# Designing a minibinder for an HPt domain-containing protein from Halieaceae

Target sequence: MILGKFRAEIAGDIAALGELAASGDPEPIRALAHRLKGTCSNAQAMPISNVAKLLQTAMAAGDMSQAPGLINALQLERESLEQYLADKGL

Starting binder: SKKESEKKYAEKFLADSESIISFVEQALINKTFDPAEVKELAERFFSRFLKLFEKAKKNGLDEETLKKFEKIKKKFESVFEKLDKAIQ

Modelled complex:
């Protein structure tokens, strides 16, 4: 996966998680969080992958109350990655 | 202005920090998570928080904003104490 495509995919996935959080159904969020965890782990973006794991765990337990905070944490880790890449000229 | 942009960013980050602290507090109650994994997340955000707080002090942000940073700092310290006990 090339870097630009990876960055676009994780941004899209996190935005989709935000939209899904309004539904009140934890299963679509769990499934997307599981995919995001794998995608980020394979790309060595471990801070994002680790938050996605926590989100997957919370949604597997059906605890929708934790989704907003964890999706916000995903967004913050993505912003941190983007800043790191910008600092490297990418 | 530069100070207005820094204040806007700081206020957003303070609100985001409140969200992370709330997650940690719920995680300590629910026992769904490994507390070490929750602590790792909290540590990453606290590290960024401390850097931003030092920057806000150096750049002379208004006293009201700096008090919000101090309040949030104490909340982070409180949840870390609880996380450390849960890990033992």
């Amino acid at each position: 996966m090339i870097l630009g495509k990876f960055r676009a995919e994780i941004a899209g996935d996190i935005a989709a998680l935000g939209e899904l959080a309004a539904s009140g159904d934890p299963e679509p969020i769990r499934a997307l969080a599981h995919r995001l965890k794998g995608t980020c782990s394979n790309a060595q973006a471990m801070p994002i992958s680790n938050v996605a794991k926590l989100l997957q765990t919370a949604m597997a337990a059906g605890d929708m109350s934790q989704a907003p905070g964890l999706i916000n944490a995903l967004q913050l880790e993505r912003e941190s990655l983007e800043q790191y890449l910008a600092d490297k000229g990418l | 202005s530069k100070k207005e942009s820094e204040k806007k960013y700081a206020e957003k980050f303070l609100a985001d920090s409140e969200s992370i602290i709330s997650f940690v507090e719920q995680a300590l109650i629910n026992k769904t998570f490994d507390p070490a994994e929750v602590k790792e997340l909290a540590e990453r955000f606290f590290s960024r928080f401390l850097k931003l707080f030092e920057k806000a002090k150096k750049n002379g942000l208004d006293e009201e904003t700096l008090k919000k940073f101090e309040k949030i700092k104490k909340k982070f310290e409180s949840v870390f104490e609880k996380l450390d006990k849960a890990i033992q």

All structures here are modeled, so read every effect on binding as a prediction, not a measurement.

## Design 1

What does R44D, a charge reversal in the binder's second helix, do?

Prediction: Computed binding stays about level, and the starting binder remains the working design. Binder Arg44 packs against target Pro47 and forms a salt bridge with target Glu77. Asp44 keeps the packing but sets a negative charge beside Glu77. Binder Glu37 gains packing against target Lys53, which may compensate.

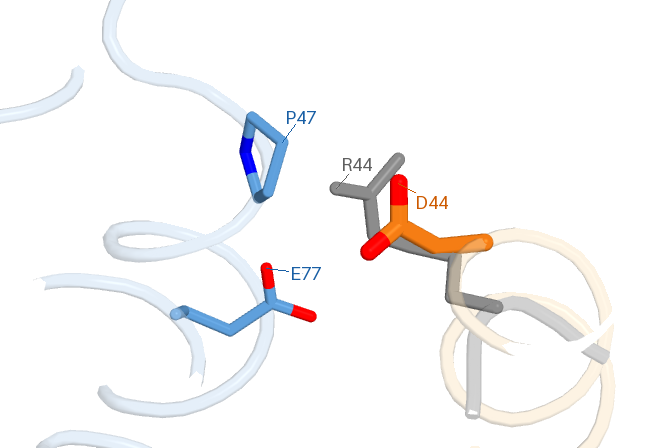
R44D near target Pro47 and Glu77, with the old side chain gray, the new one orange and target residues blue, as in all close-ups. Only one of the repeated predictions is pictured each time, with dashes for its possible hydrogen bonds; some don't hold up in repeat predictions, and the text doesn't count them.

## Design 2

How does L41W, also in the second helix, fare?

Prediction: Computed binding goes down sharply, and the mutation is dropped. Binder Leu41 rests against target Val51 and Leu54, whereas the tryptophan variant has no reliable bound position. The large ring probably overfills this hydrophobic patch.

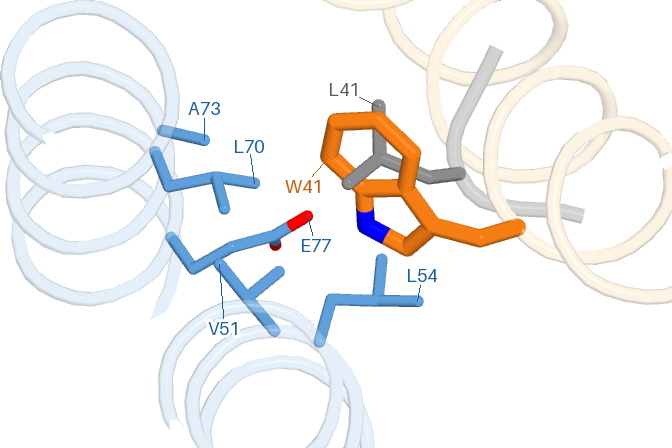
L41W with target Val51, Leu54, Leu70, Ala73 and Glu77.

## Design 3

What follows from S19A/R44W, with a mutation in each of the first two helices?

Prediction: The pair scores far below the working design and is set aside. Binder Ser19 only grazes target Gly69 and Asn72, while tryptophan replaces the arginine that meets target Pro47 and Glu77. No convincing complex emerges. The ring's bulk may be responsible, but neither mutation is tested alone.

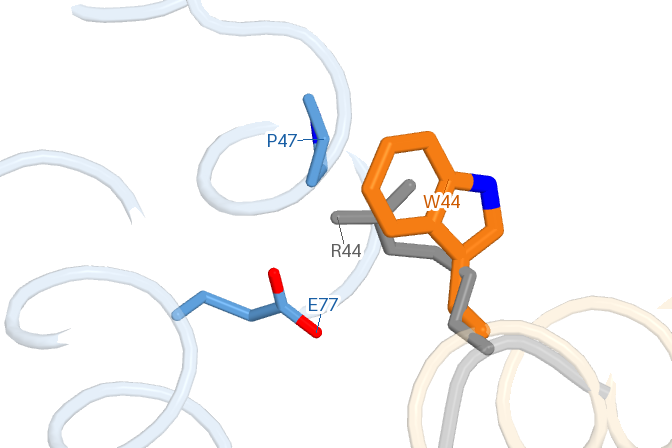
R44W beside target Pro47 and Glu77.

## Design 4

What happens when Q26L/R48A makes a site in each of those helices nonpolar?

Prediction: Computed binding goes down steeply, so neither mutation stays. Binder Gln26 brushes target Gln66, and binder Arg48 pairs with the charge of target Glu77. Neither replacement side chain can hydrogen-bond, and the binder's placement becomes uncertain. Either mutation could be the cause.

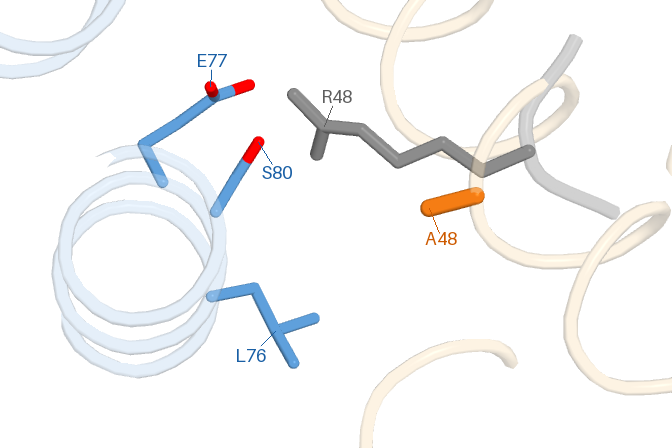
R48A with target Leu76, Glu77 and Ser80.

## Design 5

How does F13H, in the first helix, compare?

Prediction: It scores far above the starting binder and becomes the working design. Neither phenylalanine nor the smaller, more polar histidine at binder position 13 touches the target consistently here, so the contacts do not explain the gain.

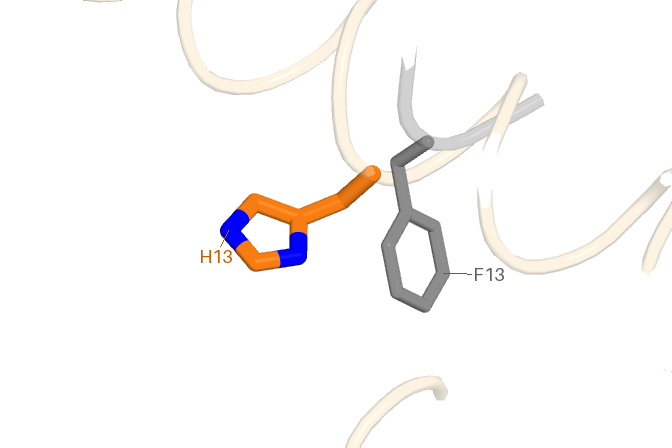
F13H, with no target residue close enough to be drawn.

## Design 6

With F13H in place, what does K12M/F45M/R48Q do?

Prediction: Computed binding goes up, and all three mutations join the working design. In the binder's first helix, Met12 gives up Lys12's salt bridge to target Glu79. In the second, flexible Met45 keeps Phe45's packing on target Leu76 and Glu77 and also reaches Ala73. Binder Gln48 holds target Glu77 by a hydrogen bond instead of a salt bridge.

The neighbors adjust too. Binder Tyr9 hydrogen-bonds to target Glu79, and binder His13 settles against target Leu76 as binder Asp16 and Ile20 leave it. Asp16 now meets target Asn72 and no longer sits near Glu79's like charge. The gain cannot be assigned to any one mutation.

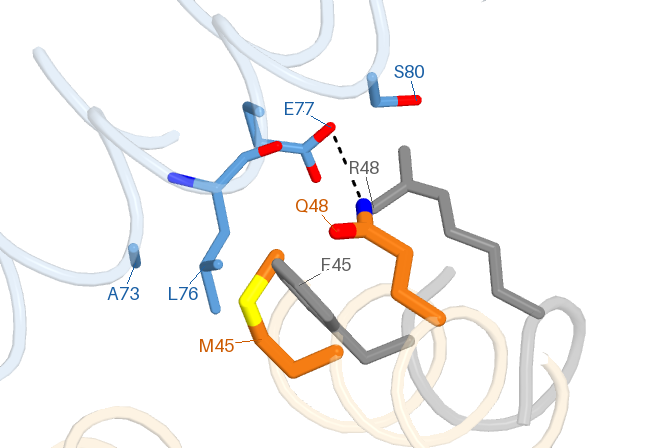
F45M/R48Q with target Ala73, Leu76, Glu77 and Ser80.

## Design 7

What comes of F33Y/Q48D, in the loop between those helices and in the second helix?

Prediction: This design scores well below the working design and is discarded. Binder Phe33 lies against target Leu54, Thr57, Ala58 and Gln66, and binder Gln48 hydrogen-bonds to target Glu77. The variant cannot be placed with confidence. Tyrosine's hydroxyl may crowd the site, or Asp48 may repel Glu77.

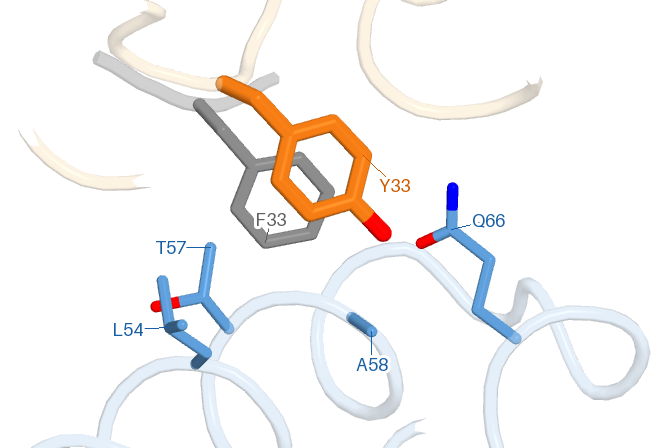
F33Y laid onto the earlier design's pose, with target Leu54, Thr57, Ala58 and Gln66.

## Design 8

How does I20V/F33M/R44L, spanning both helices and the loop, perform?

Prediction: Computed binding goes down heavily, and the working design stands. The mutations shorten binder Ile20, which packs on target Ala73, remove the Phe33 ring from beside target Leu54, and take away Arg44's charge pairing with target Glu77. No dependable binding arrangement is found, and the three effects cannot be separated.

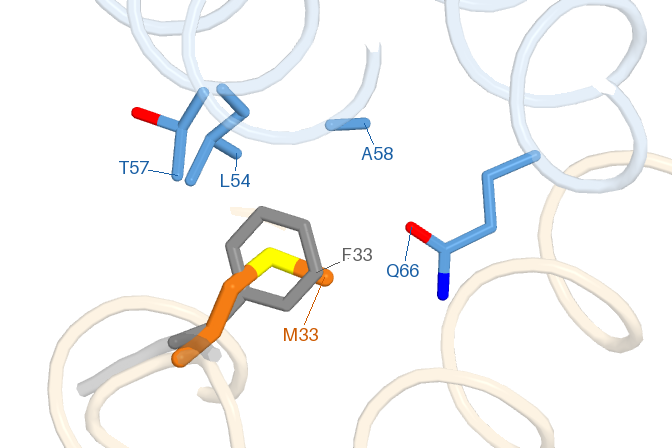
F33M overlaid on the earlier design's pose, with target Leu54, Thr57, Ala58 and Gln66.

## Design 9

What is the effect of R44K, which exchanges one positive side chain for another?

Prediction: It scores far below the working design, so arginine stays. Binder Arg44 packs on target Pro47 and Glu77 and forms a salt bridge with the latter, while the lysine variant has no well-defined complex. Charge alone does not explain this, since aspartate was tolerated in the starting binder.

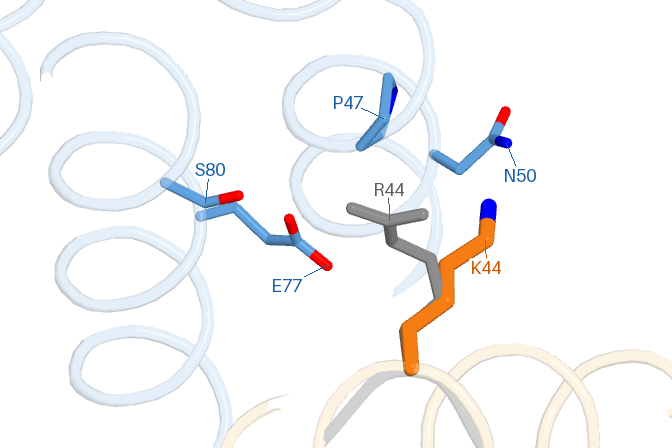
R44K placed on the earlier design's pose, with target Pro47, Asn50, Glu77 and Ser80.

## Design 10

What does F49H do in the second helix?

Prediction: Computed binding goes down markedly, and the mutation is rejected. Neither residue at binder position 49 makes lasting contact with the target. Yet binder Tyr9, His13 and Gln48 lose their contacts with target Glu79, Leu76 and Glu77, respectively. Phe49 may support the helix packing that positions them.

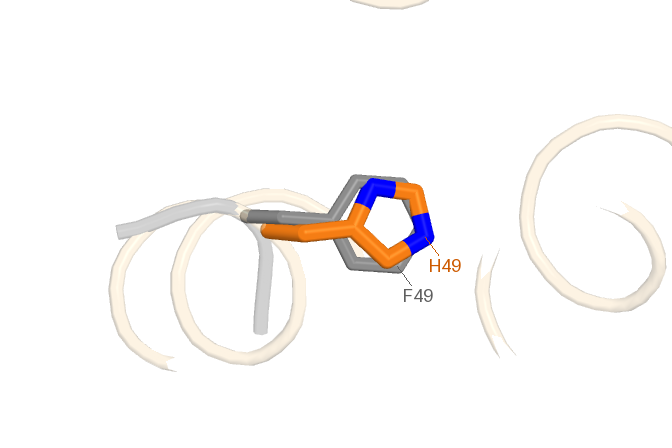
F49H, with no target residue near enough to show.

## Design 11

How does Y9S/I20V, which shrinks two side chains in the first helix, fare?

Prediction: The pair scores below the working design and is not kept. Binder Ser9 loses Tyr9's hydrogen bond to target Glu79. Binder Val20 still packs on target Ala73, and binder Asp16 regains target Leu76. The missing hydrogen bond is a plausible cause, though valine may contribute.

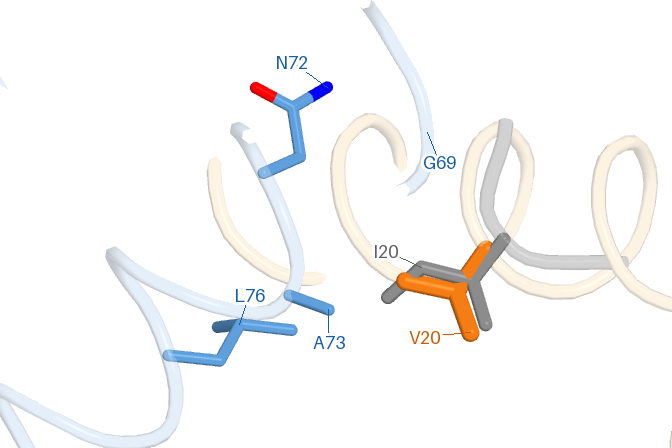
I20V with target Gly69, Asn72, Ala73 and Leu76.

## Design 12

What happens with D16A/T32L, in the first helix and the loop?

Prediction: Computed binding goes up, making this the working design. Binder Ala16 keeps Asp16's packing against target Asn72 without the negative charge. Binder Thr32 only skims target Thr57 and Ala61, whereas Leu32 packs against Ala61. Binder Ile20 also gains target Gly69. Added hydrophobic contact, less charge near an acidic helix, or both could account for the improvement.

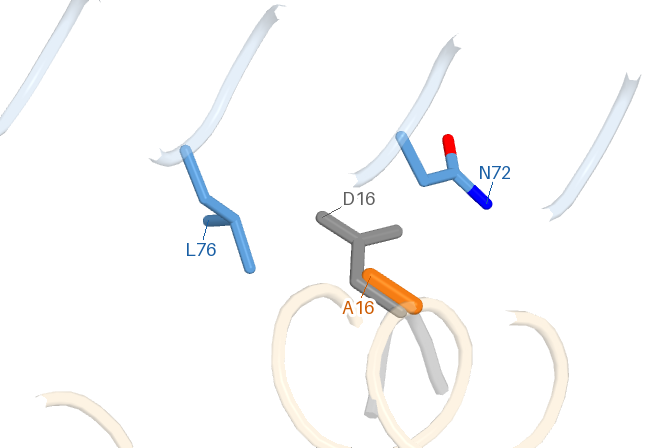
D16A beside target Asn72 and Leu76.

## Design 13

How does E40D, a shorter acid in the second helix, compare?

Prediction: Computed binding is essentially unchanged, and the working design keeps Glu40. Either side chain at this binder position makes only glancing contact with target Asn50, so its length seems to matter little.

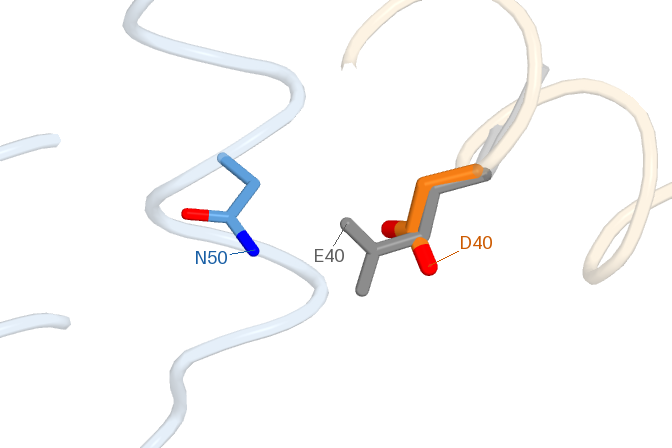
E40D near target Asn50.

## Design 14

What results from A15S/F33V, in the first helix and the loop?

Prediction: It scores far below the working design, and both mutations are dropped. Binder Ala15 has no regular target partner, while Phe33 covers target Leu54, Thr57, Ala58 and Gln66. The variant's bound position is unclear. Valine may be too short to span that surface, although serine could also weaken the helix.

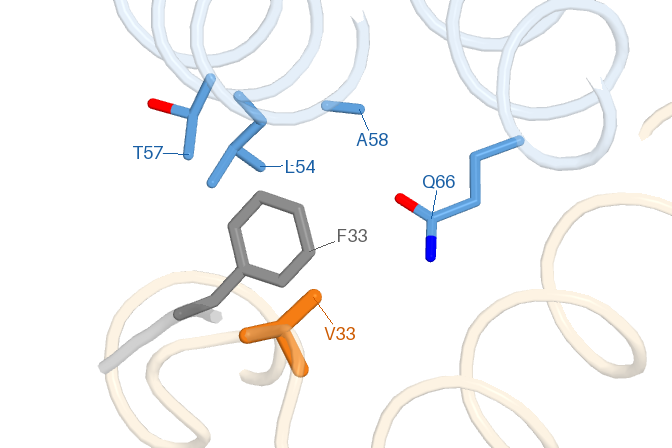
F33V superimposed on the earlier design's pose, with target Leu54, Thr57, Ala58 and Gln66.

## Design 15

What does N30H/L32W do at the end of the first helix and in the loop?

Prediction: Computed binding goes down sharply, leaving the working design as it is. Binder Asn30 lightly touches target Asp63 and Gln66, and binder Leu32 sits against target Ala61. With rings at both positions, no credible complex forms in the model. Crowding is a possible reason, but neither mutation is isolated.

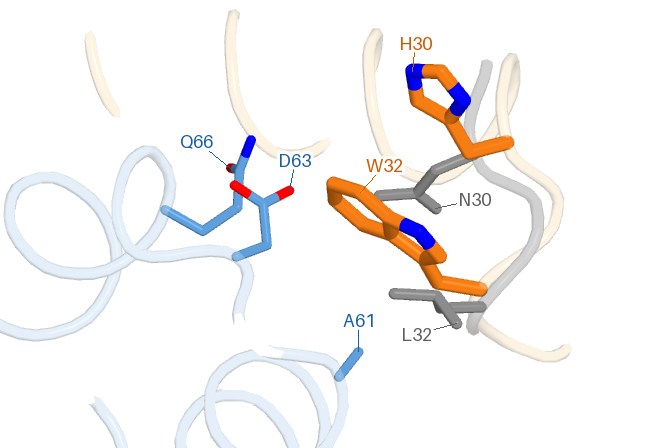
N30H/L32W with target Ala61, Asp63 and Gln66.

## Design 16

How does F33Q, a polar replacement in the loop, perform?

Prediction: It scores about level with the working design, which retains Phe33. Binder Gln33 still packs on target Leu54 and Thr57 but loses Ala58, and it hydrogen-bonds to Leu54's backbone and to Gln66. Binder Asn30 and Leu32 gain contact with target Asp63, and binder Leu41 with target Ala73. These additions may offset the lost ring.

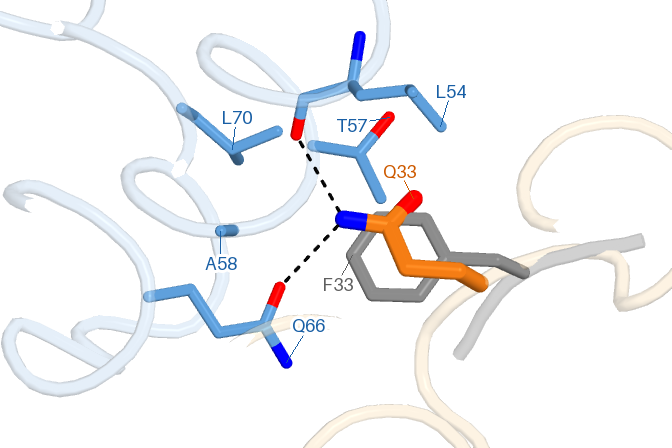
F33Q with target Leu54, Thr57, Ala58, Gln66 and Leu70.

## The final design

Design 12 is the best overall, carrying K12M/F13H/D16A/T32L/F45M/R48Q. It scores far above the starting binder, and its interface is predicted with confidence.

Final binder: SKKESEKKYAEMHLAASESIISFVEQALINKLFDPAEVKELAERMFSQFLKLFEKAKKNGLDEETLKKFEKIKKKFESVFEKLDKAIQ

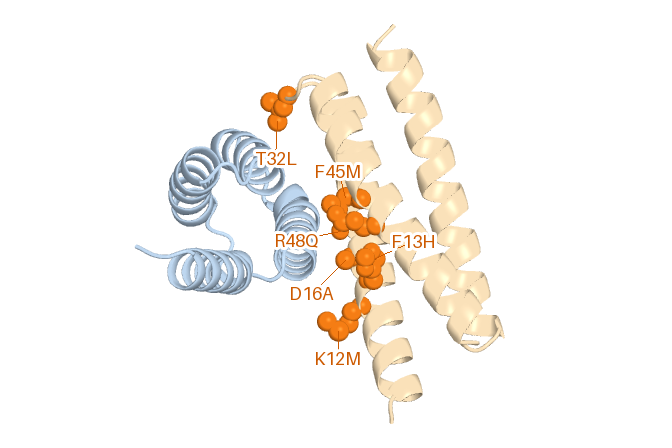
The final complex, with the target pale blue, the binder pale orange and side chains that differ from the start as orange spheres.

## What this target wants from a binder

The predictions favor a well-fitted hydrophobic center. Binder Ile20, Phe23, Leu41 and Met45 together cover target Leu54, Gly69, Leu70, Ala73 and Leu76. Binder position 33 suits a side chain that spans target Leu54, Thr57 and Gln66, either phenylalanine for packing or glutamine for packing with hydrogen bonds. Binder Leu32 on target Ala61 and binder Ala16 on target Asn72 are favored as a pair.

Around that center, the preferred design offers polar partners. Binder Tyr9 and Gln48 hydrogen-bond to target Glu79 and Glu77, and binder Ser19 and Gln26 to target Asn72 and Ser65. Binder Glu37 and Arg44 form salt bridges with target Lys53 and Glu77. Histidine is strongly favored over phenylalanine at binder position 13, although its contact with target Leu76 appears only after further mutations.

The clearest binder mutations to avoid are L41W, R44K and F49H, each of which greatly lowers computed binding on its own. Tryptophan at 32 or 44, tyrosine, methionine or valine at 33, serine at 9, and alanine or aspartate at 48 also warrant caution, though each is tested only alongside other mutations.